User: The target is the group 2 RNA polymerase sigma factor from Nostoc, possibly just one domain of it.

Target sequence: MGEILADVGASPEKLLTQELLSQDVAKFLEPLTPIQRQVLTLSFGLENDRHFNLAQIGQQLNLSRERIRQIQVKAISILRHHQNDMQEYLFD

Starting minibinder: SIKEALKKEYKKAKKLLDEQKKELKKFGEEADDAIDYVEFAEDLQFFALMPILEKLKTESKSEIKARANALYKAMKSNSDRVKNIIEKLKAQ

Backbone model:
């Protein structure tokens, strides 16, 4: 009776998913300033399986939650602007 | 093709998250954190998709398929989390 084995298979696959996404996304953060990159790295959970909320990131960086939100919004805007050519090419 | 399948699944996942965000807005400010999570999830899914599409040019089909499957699972996990939050809010 191997009643537990099916759930174990899902756990290793979840960990692999996080590592692949973290590696792929990190390469696209290169156009950002160091603080913007740091904020997105923590927001995306690129260092571990946790997703830090804005207040937690603020505590780590000694900035208010609202300041972190502004940095994140700006960083995402920069990435979307830089990816216009890529998006048009890849979705065309 | 893998490219078209990726685009289709991404668009489907984004549409679902958009619909879930609309549903969350019905609950007022108690859903604000969940709405932030949905917007974060949409951004994460976009930035995870872009490197996979870029790698289609250079990586093997099996490697691309592994990354695509990881993305599909991440997108489903995101919408499942939001679904659970919506169900909890409705139960109150």
């Amino acid at each position: 009776m191997g009643e537990i084995l099916a759930d174990v298979g899902a756990s290793p696959e979840k960990l692999l998913t996080q590592e692949l996404l973290s590696q792929d996304v990190a390469k696209f953060l290169e156009p950002l300033t160091p603080i913007q990159r740091q904020v997105l790295t923590l927001s995306f959970g690129l260092e571990n399986d946790r997703h830090f909320n804005l207040a937690q990131i603020g505590q780590q960086l000694n900035l208010s939650r609202e300041r972190i939100r502004q940095i994140q919004v700006k960083a995402i805007s920069i990435l979307r602007h830089h990816q216009n050519d890529m998006q048009e090419y890849l979705f065309d | 093709s893998i490219k078209e399948a990726l685009k289709k699944e991404y668009k489907k996942a984004k549409k679902l998250l958009d619909e879930q965000k609309k549903e969350l807005k019905k609950f007022g400010e108690e859903a604000d954190d969940a709405i932030d999570y949905v917007e974060f999830a949409e951004d994460l899914q976009f930035f995870a998709l872009m490197p996979i599409l870029e790698k289609l040019k250079t990586e093997s089909k099996s490697e691309i398929k592994a990354r695509a499957n990881a993305l599909y699972k991440a997108m489903k996990s995101n919408s499942d989390r939001v679904k659970n939050i919506i169900e909890k809010l409705k139960a109150q």

All structures and outcomes here are computed predictions, not laboratory measurements.

What does I52V do in the binder's second helix?

Model: The starting binder has no reliable placement on the target, so its Ile52 has no assignable partners. The edit is predicted to be neutral. With the shorter valine the placement is still uncertain, and the start remains the reference, the best design so far.

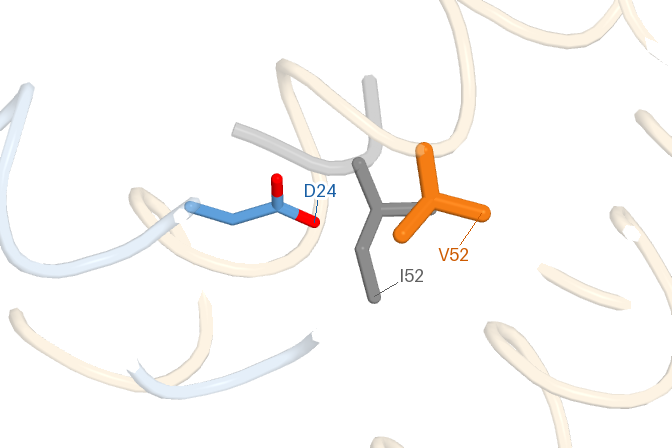
I52V is shown near target Asp24, with the old side chain in gray, the new one in orange and the target in blue. Dashes in these pictures mark polar contacts in a single prediction; a bond that most other predictions lack is treated as absent in the text.

User: What about F47Y, in the same helix?

Model: The partners of binder Phe47 are equally uncertain, and predicted binding is about the same. Adding a hydroxyl to the ring does not settle the complex, so the edit is dropped.

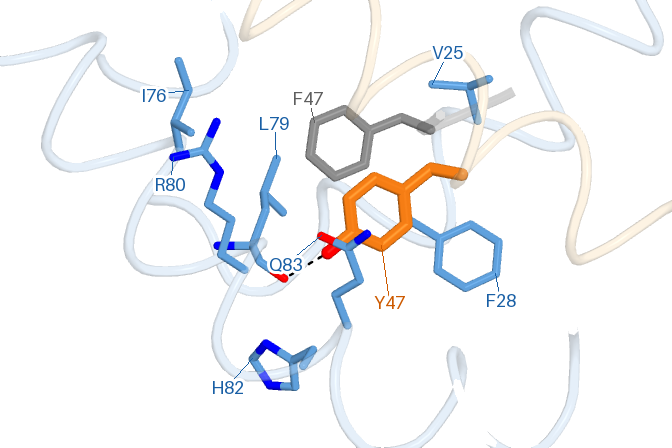
F47Y is shown with target residues including Phe28, Leu79, His82 and Gln83.

User: And M50W?

Model: Binder Met50, also in helix 2, has no dependable contacts. Predicted affinity holds level. Tryptophan offers more nonpolar surface, but no clear binding mode emerges, and methionine stays.

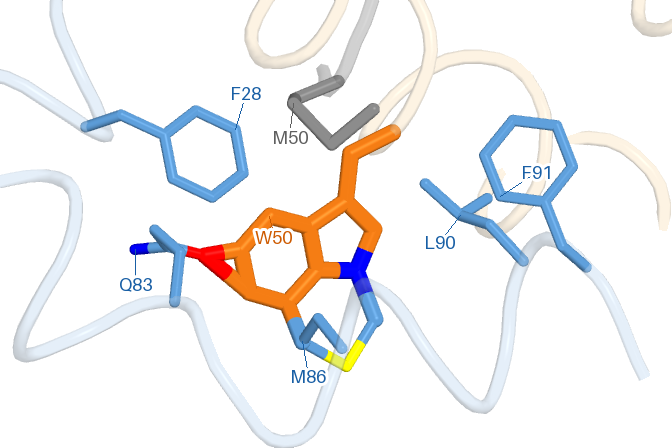
M50W is shown with target Phe28, Gln83, Met86, Leu90 and Phe91.

User: How does K55R fare?

Model: Binder Lys55, further along helix 2, cannot be placed against the target either. This edit is predicted to be neutral too. Arginine preserves the positive charge and leaves the docking unresolved, so the reference is unchanged.

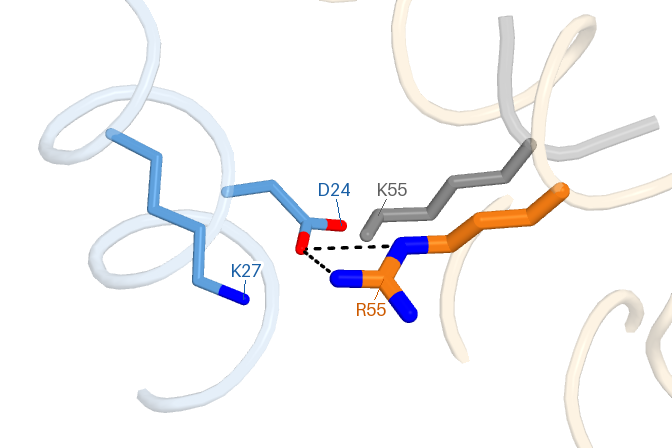
K55R is shown with target Asp24 and Lys27.

User: What happens with F40G?

Model: Binder Phe40 sits in helix 2, again without trustworthy contacts. Predicted binding is stronger, and this mutant becomes the reference. The binder now has a defined position, with its Gly40 just grazing target Phe44 and Ile76. Glycine contributes almost no surface, so the likely explanation is that the ring kept the helix from approaching the target.

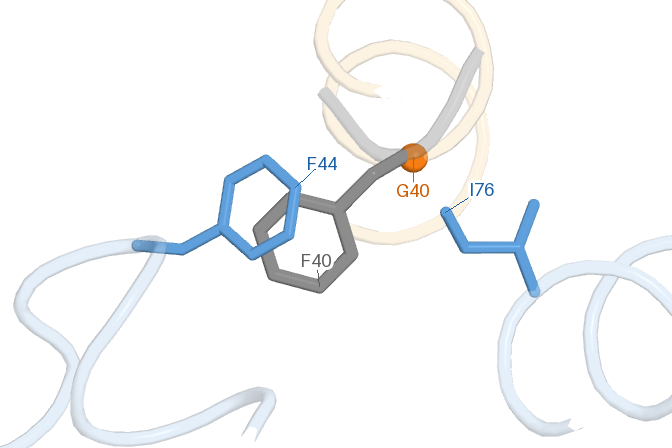
F40G is shown with target Phe44 and Ile76, with the old binder laid onto the new pose.

User: What does P51G do on that background?

Model: Binder Pro51, in helix 2, rests against target Asp24 and Phe28. Predicted affinity rises, making F40G/P51G the reference. Gly51 only brushes those two residues, but binder Lys55 gains a salt bridge to target Asp24, and binder Arg67 a hydrogen bond to target Gln23. Binder Lys21 also comes near the similarly charged target Arg80. Proline lacks the backbone NH needed for helical hydrogen bonding, so removing it may relieve strain or crowding and let its neighbors engage.

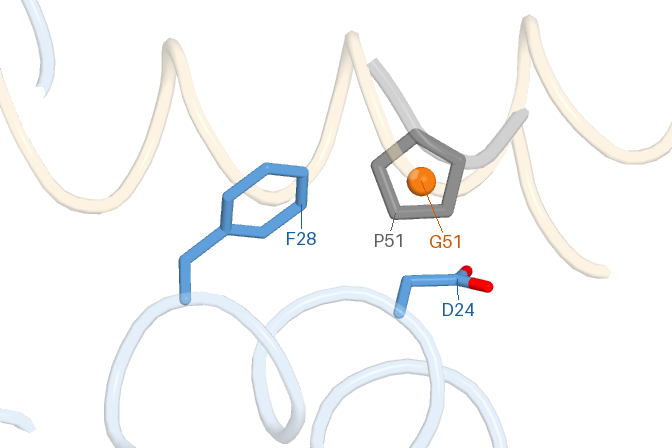
P51G is shown with target Asp24 and Phe28.

User: What about K55I?

Model: Binder Lys55 makes that salt bridge with target Asp24. Predicted binding is much weaker, so lysine stays. Isoleucine finds no consistent partner. Binder Leu53 picks up target Leu90, while binder Glu39 loses a backbone hydrogen bond with target Arg80. The lost charge pair is the likeliest cause. The earlier arginine edit kept the charge, although it came before there was a defined interface.

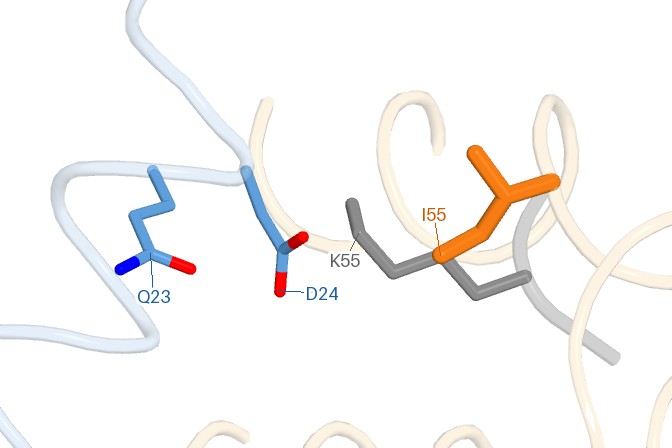
K55I is shown with target Gln23 and Asp24.

User: How does L44F compare?

Model: Binder Leu44, in helix 2, lies against target Phe44 and Leu79. The edit is predicted to be deleterious and is not kept. The new ring touches target Leu21, Val25 and Phe44, and binder Ala70 gains target Leu20 and Leu21. However, target Arg80 loses its bonds with binder Glu39 and Glu42, along with its proximity to binder Lys21. The ring may favor one part of the interface at the expense of another.

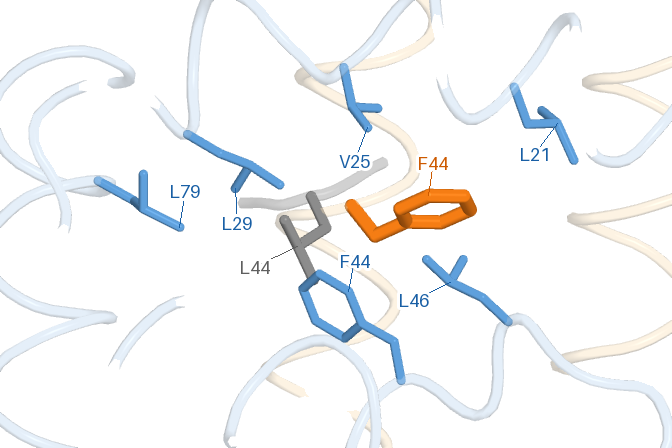
L44F is shown with target residues including Leu21, Val25, Phe44 and Leu79.

User: And A70L, in helix 3?

Model: Binder Ala70 sits against target Thr17. Predicted affinity falls sharply, and the reference stands. Leucine reaches target Leu20 as well as Thr17, but binder Arg67 loses its hydrogen bond to target Gln23, and binder Ala74 leaves target Leu21. The larger side chain probably acts as a wedge, lifting the helical turns on either side.

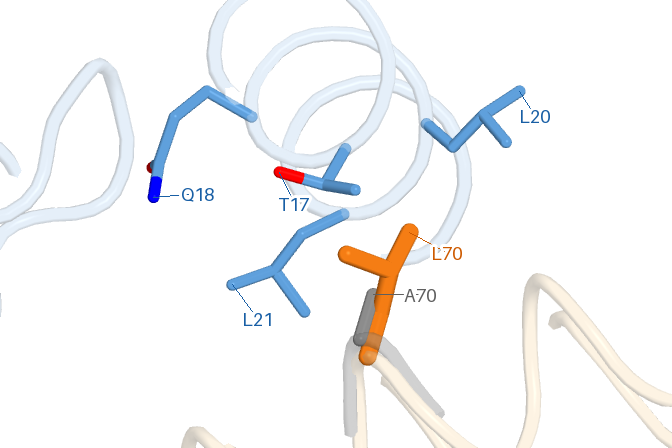
A70L is shown with target Thr17, Gln18, Leu20 and Leu21.

User: What does A48P do?

Model: Binder Ala48, in helix 2, lightly touches target Leu21, Asp24 and Val25. Predicted binding is weaker, so alanine is retained. Proline presses against target Leu21 and Val25, but binder Lys21, Glu39 and Glu42 all lose their interactions with target Arg80. A proline within this helix plausibly distorts it, which would agree with the result at position 51.

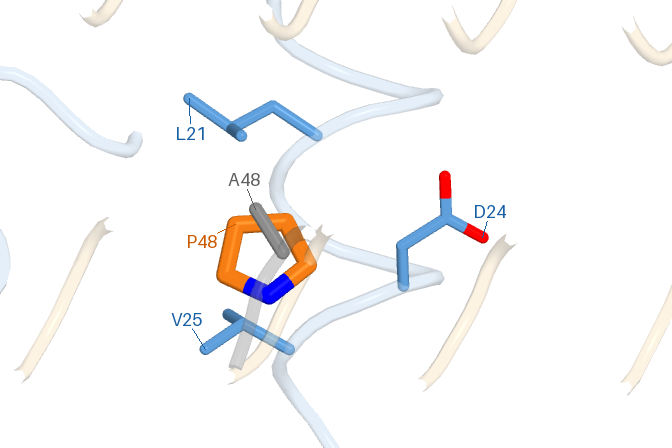
A48P is shown with target Leu21, Asp24 and Val25.

User: What about L44Y?

Model: Binder Leu44 again starts against target Phe44 and Leu79. This edit is predicted to be neutral, and leucine stays. The binder shifts, placing the tyrosine against target Val25, Phe44 and Leu46. Binder Lys3 meets target Tyr89, and binder Asp36 contacts target Leu54 and pairs with target Arg65. Meanwhile, binder Tyr37 leaves target Phe44, and binder Lys21 and Glu39 lose their interactions with target Arg80. Neither aromatic ring improves on leucine, but with tyrosine the new contacts may offset the losses.

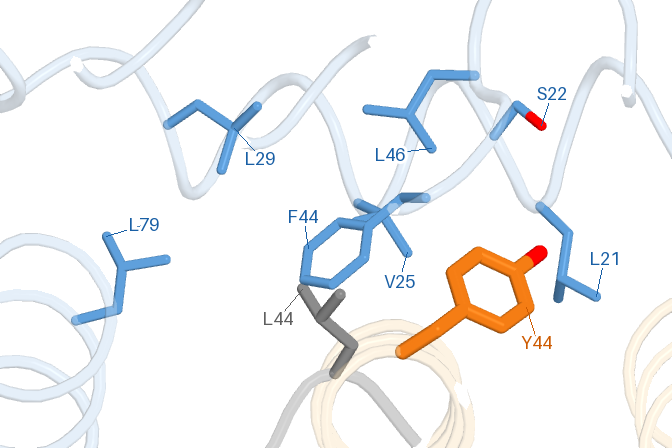
L44Y is shown with target residues including Val25, Phe44, Leu46 and Leu79.

User: How does I52K fare?

Model: In the reference, binder Ile52 leans on target Asp24. The edit is predicted to be strongly deleterious and is discarded. Yet the lysine forms a salt bridge with target Asp24, binder Ala70 and Lys73 gain target Leu20 and Thr17 respectively, and binder Lys21 is no longer close to target Arg80. These contacts do not explain the result. One possibility is that partly burying a charge costs more than it returns, since binder Lys55 already pairs with that aspartate.

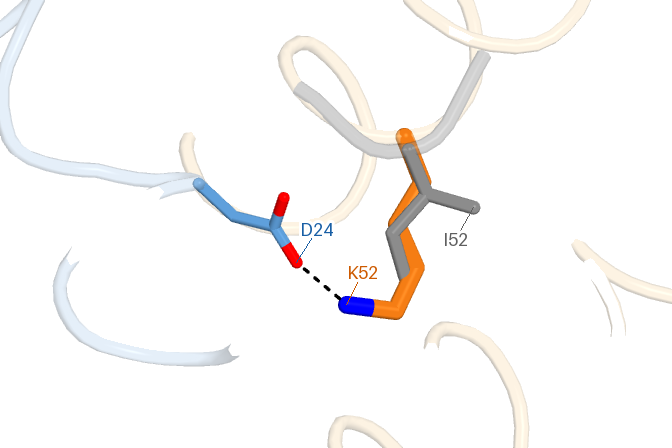
I52K is shown with target Asp24.

User: And L44E?

Model: Binder Leu44 has nonpolar partners in target Phe44 and Leu79. Predicted affinity falls steeply, so the reference keeps leucine. The mutant can no longer be docked with confidence. A carboxylate would probably have to shed water in this hydrophobic patch with little compensation.

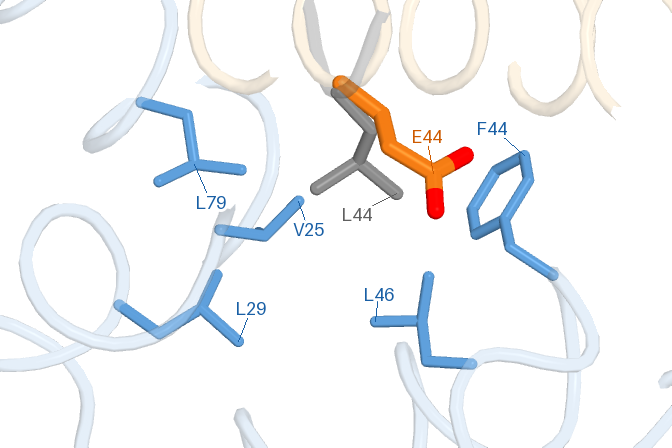
L44E is laid onto the earlier design's pose, with target Val25, Leu29, Phe44, Leu46 and Leu79.

User: What happens with D33I?

Model: Binder Asp33, early in helix 2, forms a salt bridge with target Arg65. Predicted binding is essentially unchanged, and the edit is not carried forward. Isoleucine instead lies against target Leu54 and Arg69, while binder Asp43 gains contact with target Leu79 and a hydrogen bond to the backbone of target Arg80. These gains seem to roughly balance the lost charge pair.

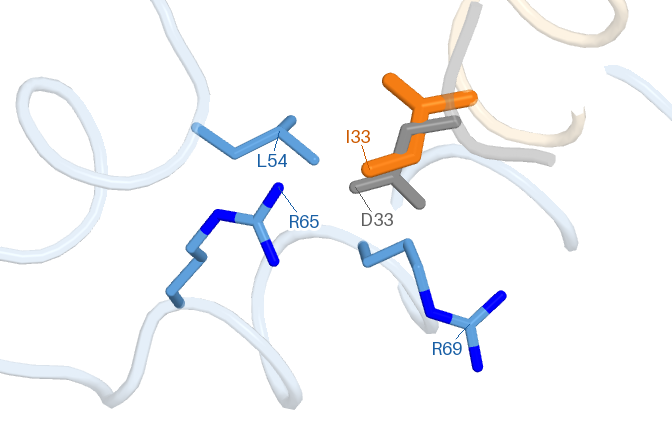
D33I is shown with target Leu54, Arg65 and Arg69.

User: What about K11E, in helix 1?

Model: Binder Lys11 lies against target Phe91. The charge reversal is predicted to be neutral, leaving the reference as it is. Glutamate only skims the ring, which suggests that neither the charge nor this particular contact matters much.

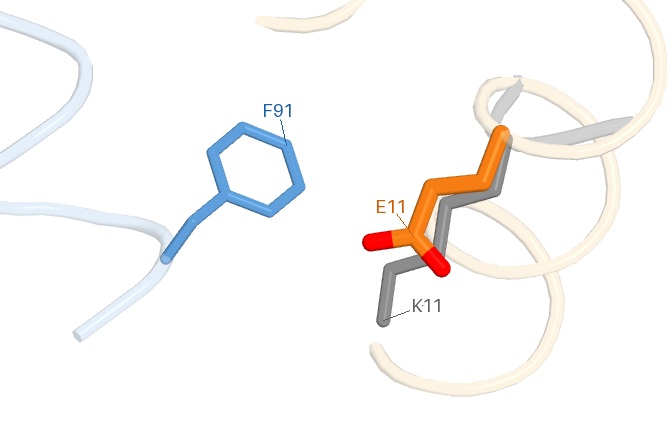
K11E is shown with target Phe91.

User: How does A74F compare?

Model: Binder Ala74, in helix 3, touches target Leu21. The edit is predicted to be beneficial, and the reference becomes F40G/P51G/A74F. Phenylalanine keeps that contact and extends to target Phe44 and Leu46, probably covering hydrophobic surface that alanine cannot reach. Binder Lys21, Glu39 and Glu42 lose their interactions with target Arg80, as in L44F and A48P, so those losses alone do not decide an outcome.

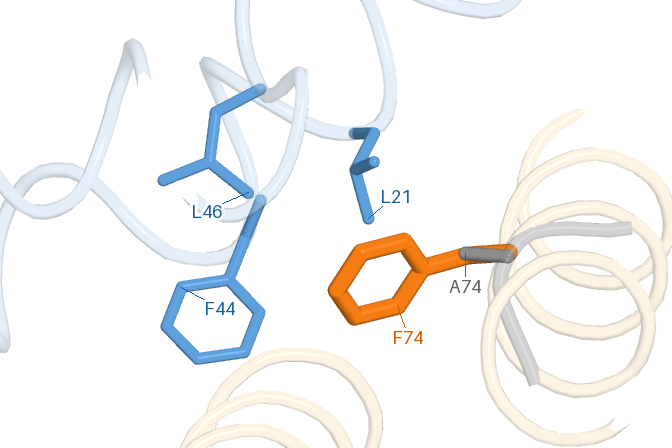
A74F is shown with target Leu21, Phe44 and Leu46.

User: What does D43R do?

Model: Binder Asp43, in helix 2, forms a salt bridge with target Arg80 in the reference. Predicted binding is stronger, and the edit is kept. Arginine lies along target Leu79, Arg80 and Gln83 and hydrogen bonds to that glutamine. Binder Leu44 gains target Leu46, although binder Ala41 leaves target Phe44 and binder Lys7 loses its hydrogen bond to the backbone of target Leu90. The long side chain's packing and hydrogen bond apparently outweigh having two positive charges close together.

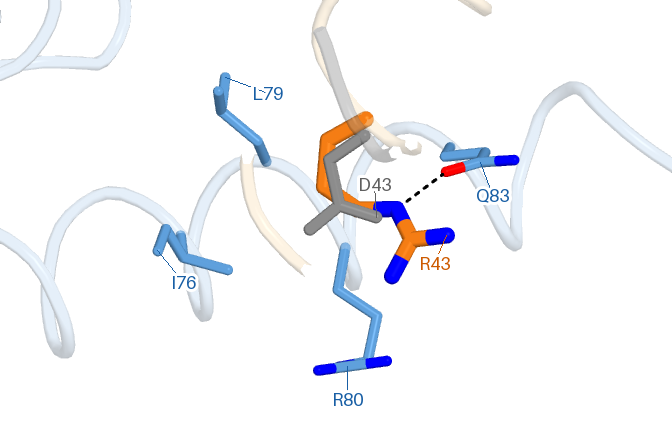
D43R is shown with target Ile76, Leu79, Arg80 and Gln83.

User: Which design is best overall?

Model: It is the F40G/D43R/P51G/A74F mutant, whose interface is confidently modelled and whose predicted binding is much stronger than that of the start.

Its sequence: SIKEALKKEYKKAKKLLDEQKKELKKFGEEADDAIDYVEGAERLQFFALMGILEKLKTESKSEIKARANALYKFMKSNSDRVKNIIEKLKAQ

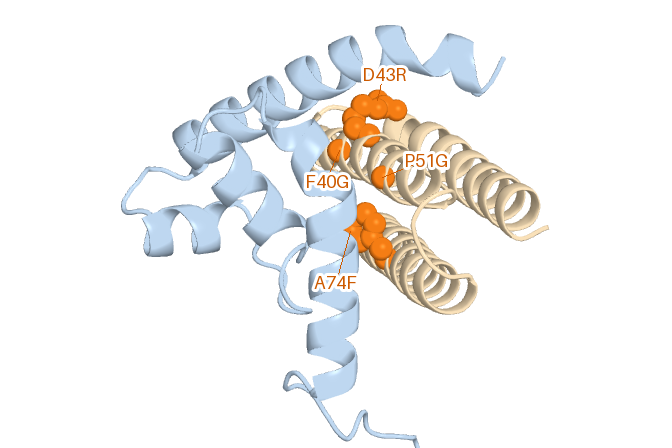
The whole complex is shown with the target in pale blue, the binder in pale orange and the F40G/D43R/P51G/A74F positions as orange spheres.

User: What does this target want from a binder?

Model: The predictions favor a closely seated, largely hydrophobic face. Binder Leu44 and an aromatic ring at position 74 cover target Phe44 and Leu46, with the ring also reaching target Leu21. Binder Phe47 and Met50 share target Phe28 and Met86, and helix 1 meets target Phe91, though the edits do not establish how much these contacts contribute.

Around that face, they favor a positive side chain at binder position 55 for target Asp24, and the long reach of arginine at binder position 43 toward target Leu79 and Gln83. Binder Arg67 adds modelled polar contacts with target Gln23 and Asp24. Where the binder comes close, small residues are preferred: glycine at 40 and 51, and alanine at 48 and 70. Binder positions 11 and 33 tolerate the edits tried.

In the binder, the predictions disfavor proline at 48 or 51, bulk at 40 or 70, phenylalanine at 44, removing the charge at 55, and introducing glutamate at 44 or lysine at 52.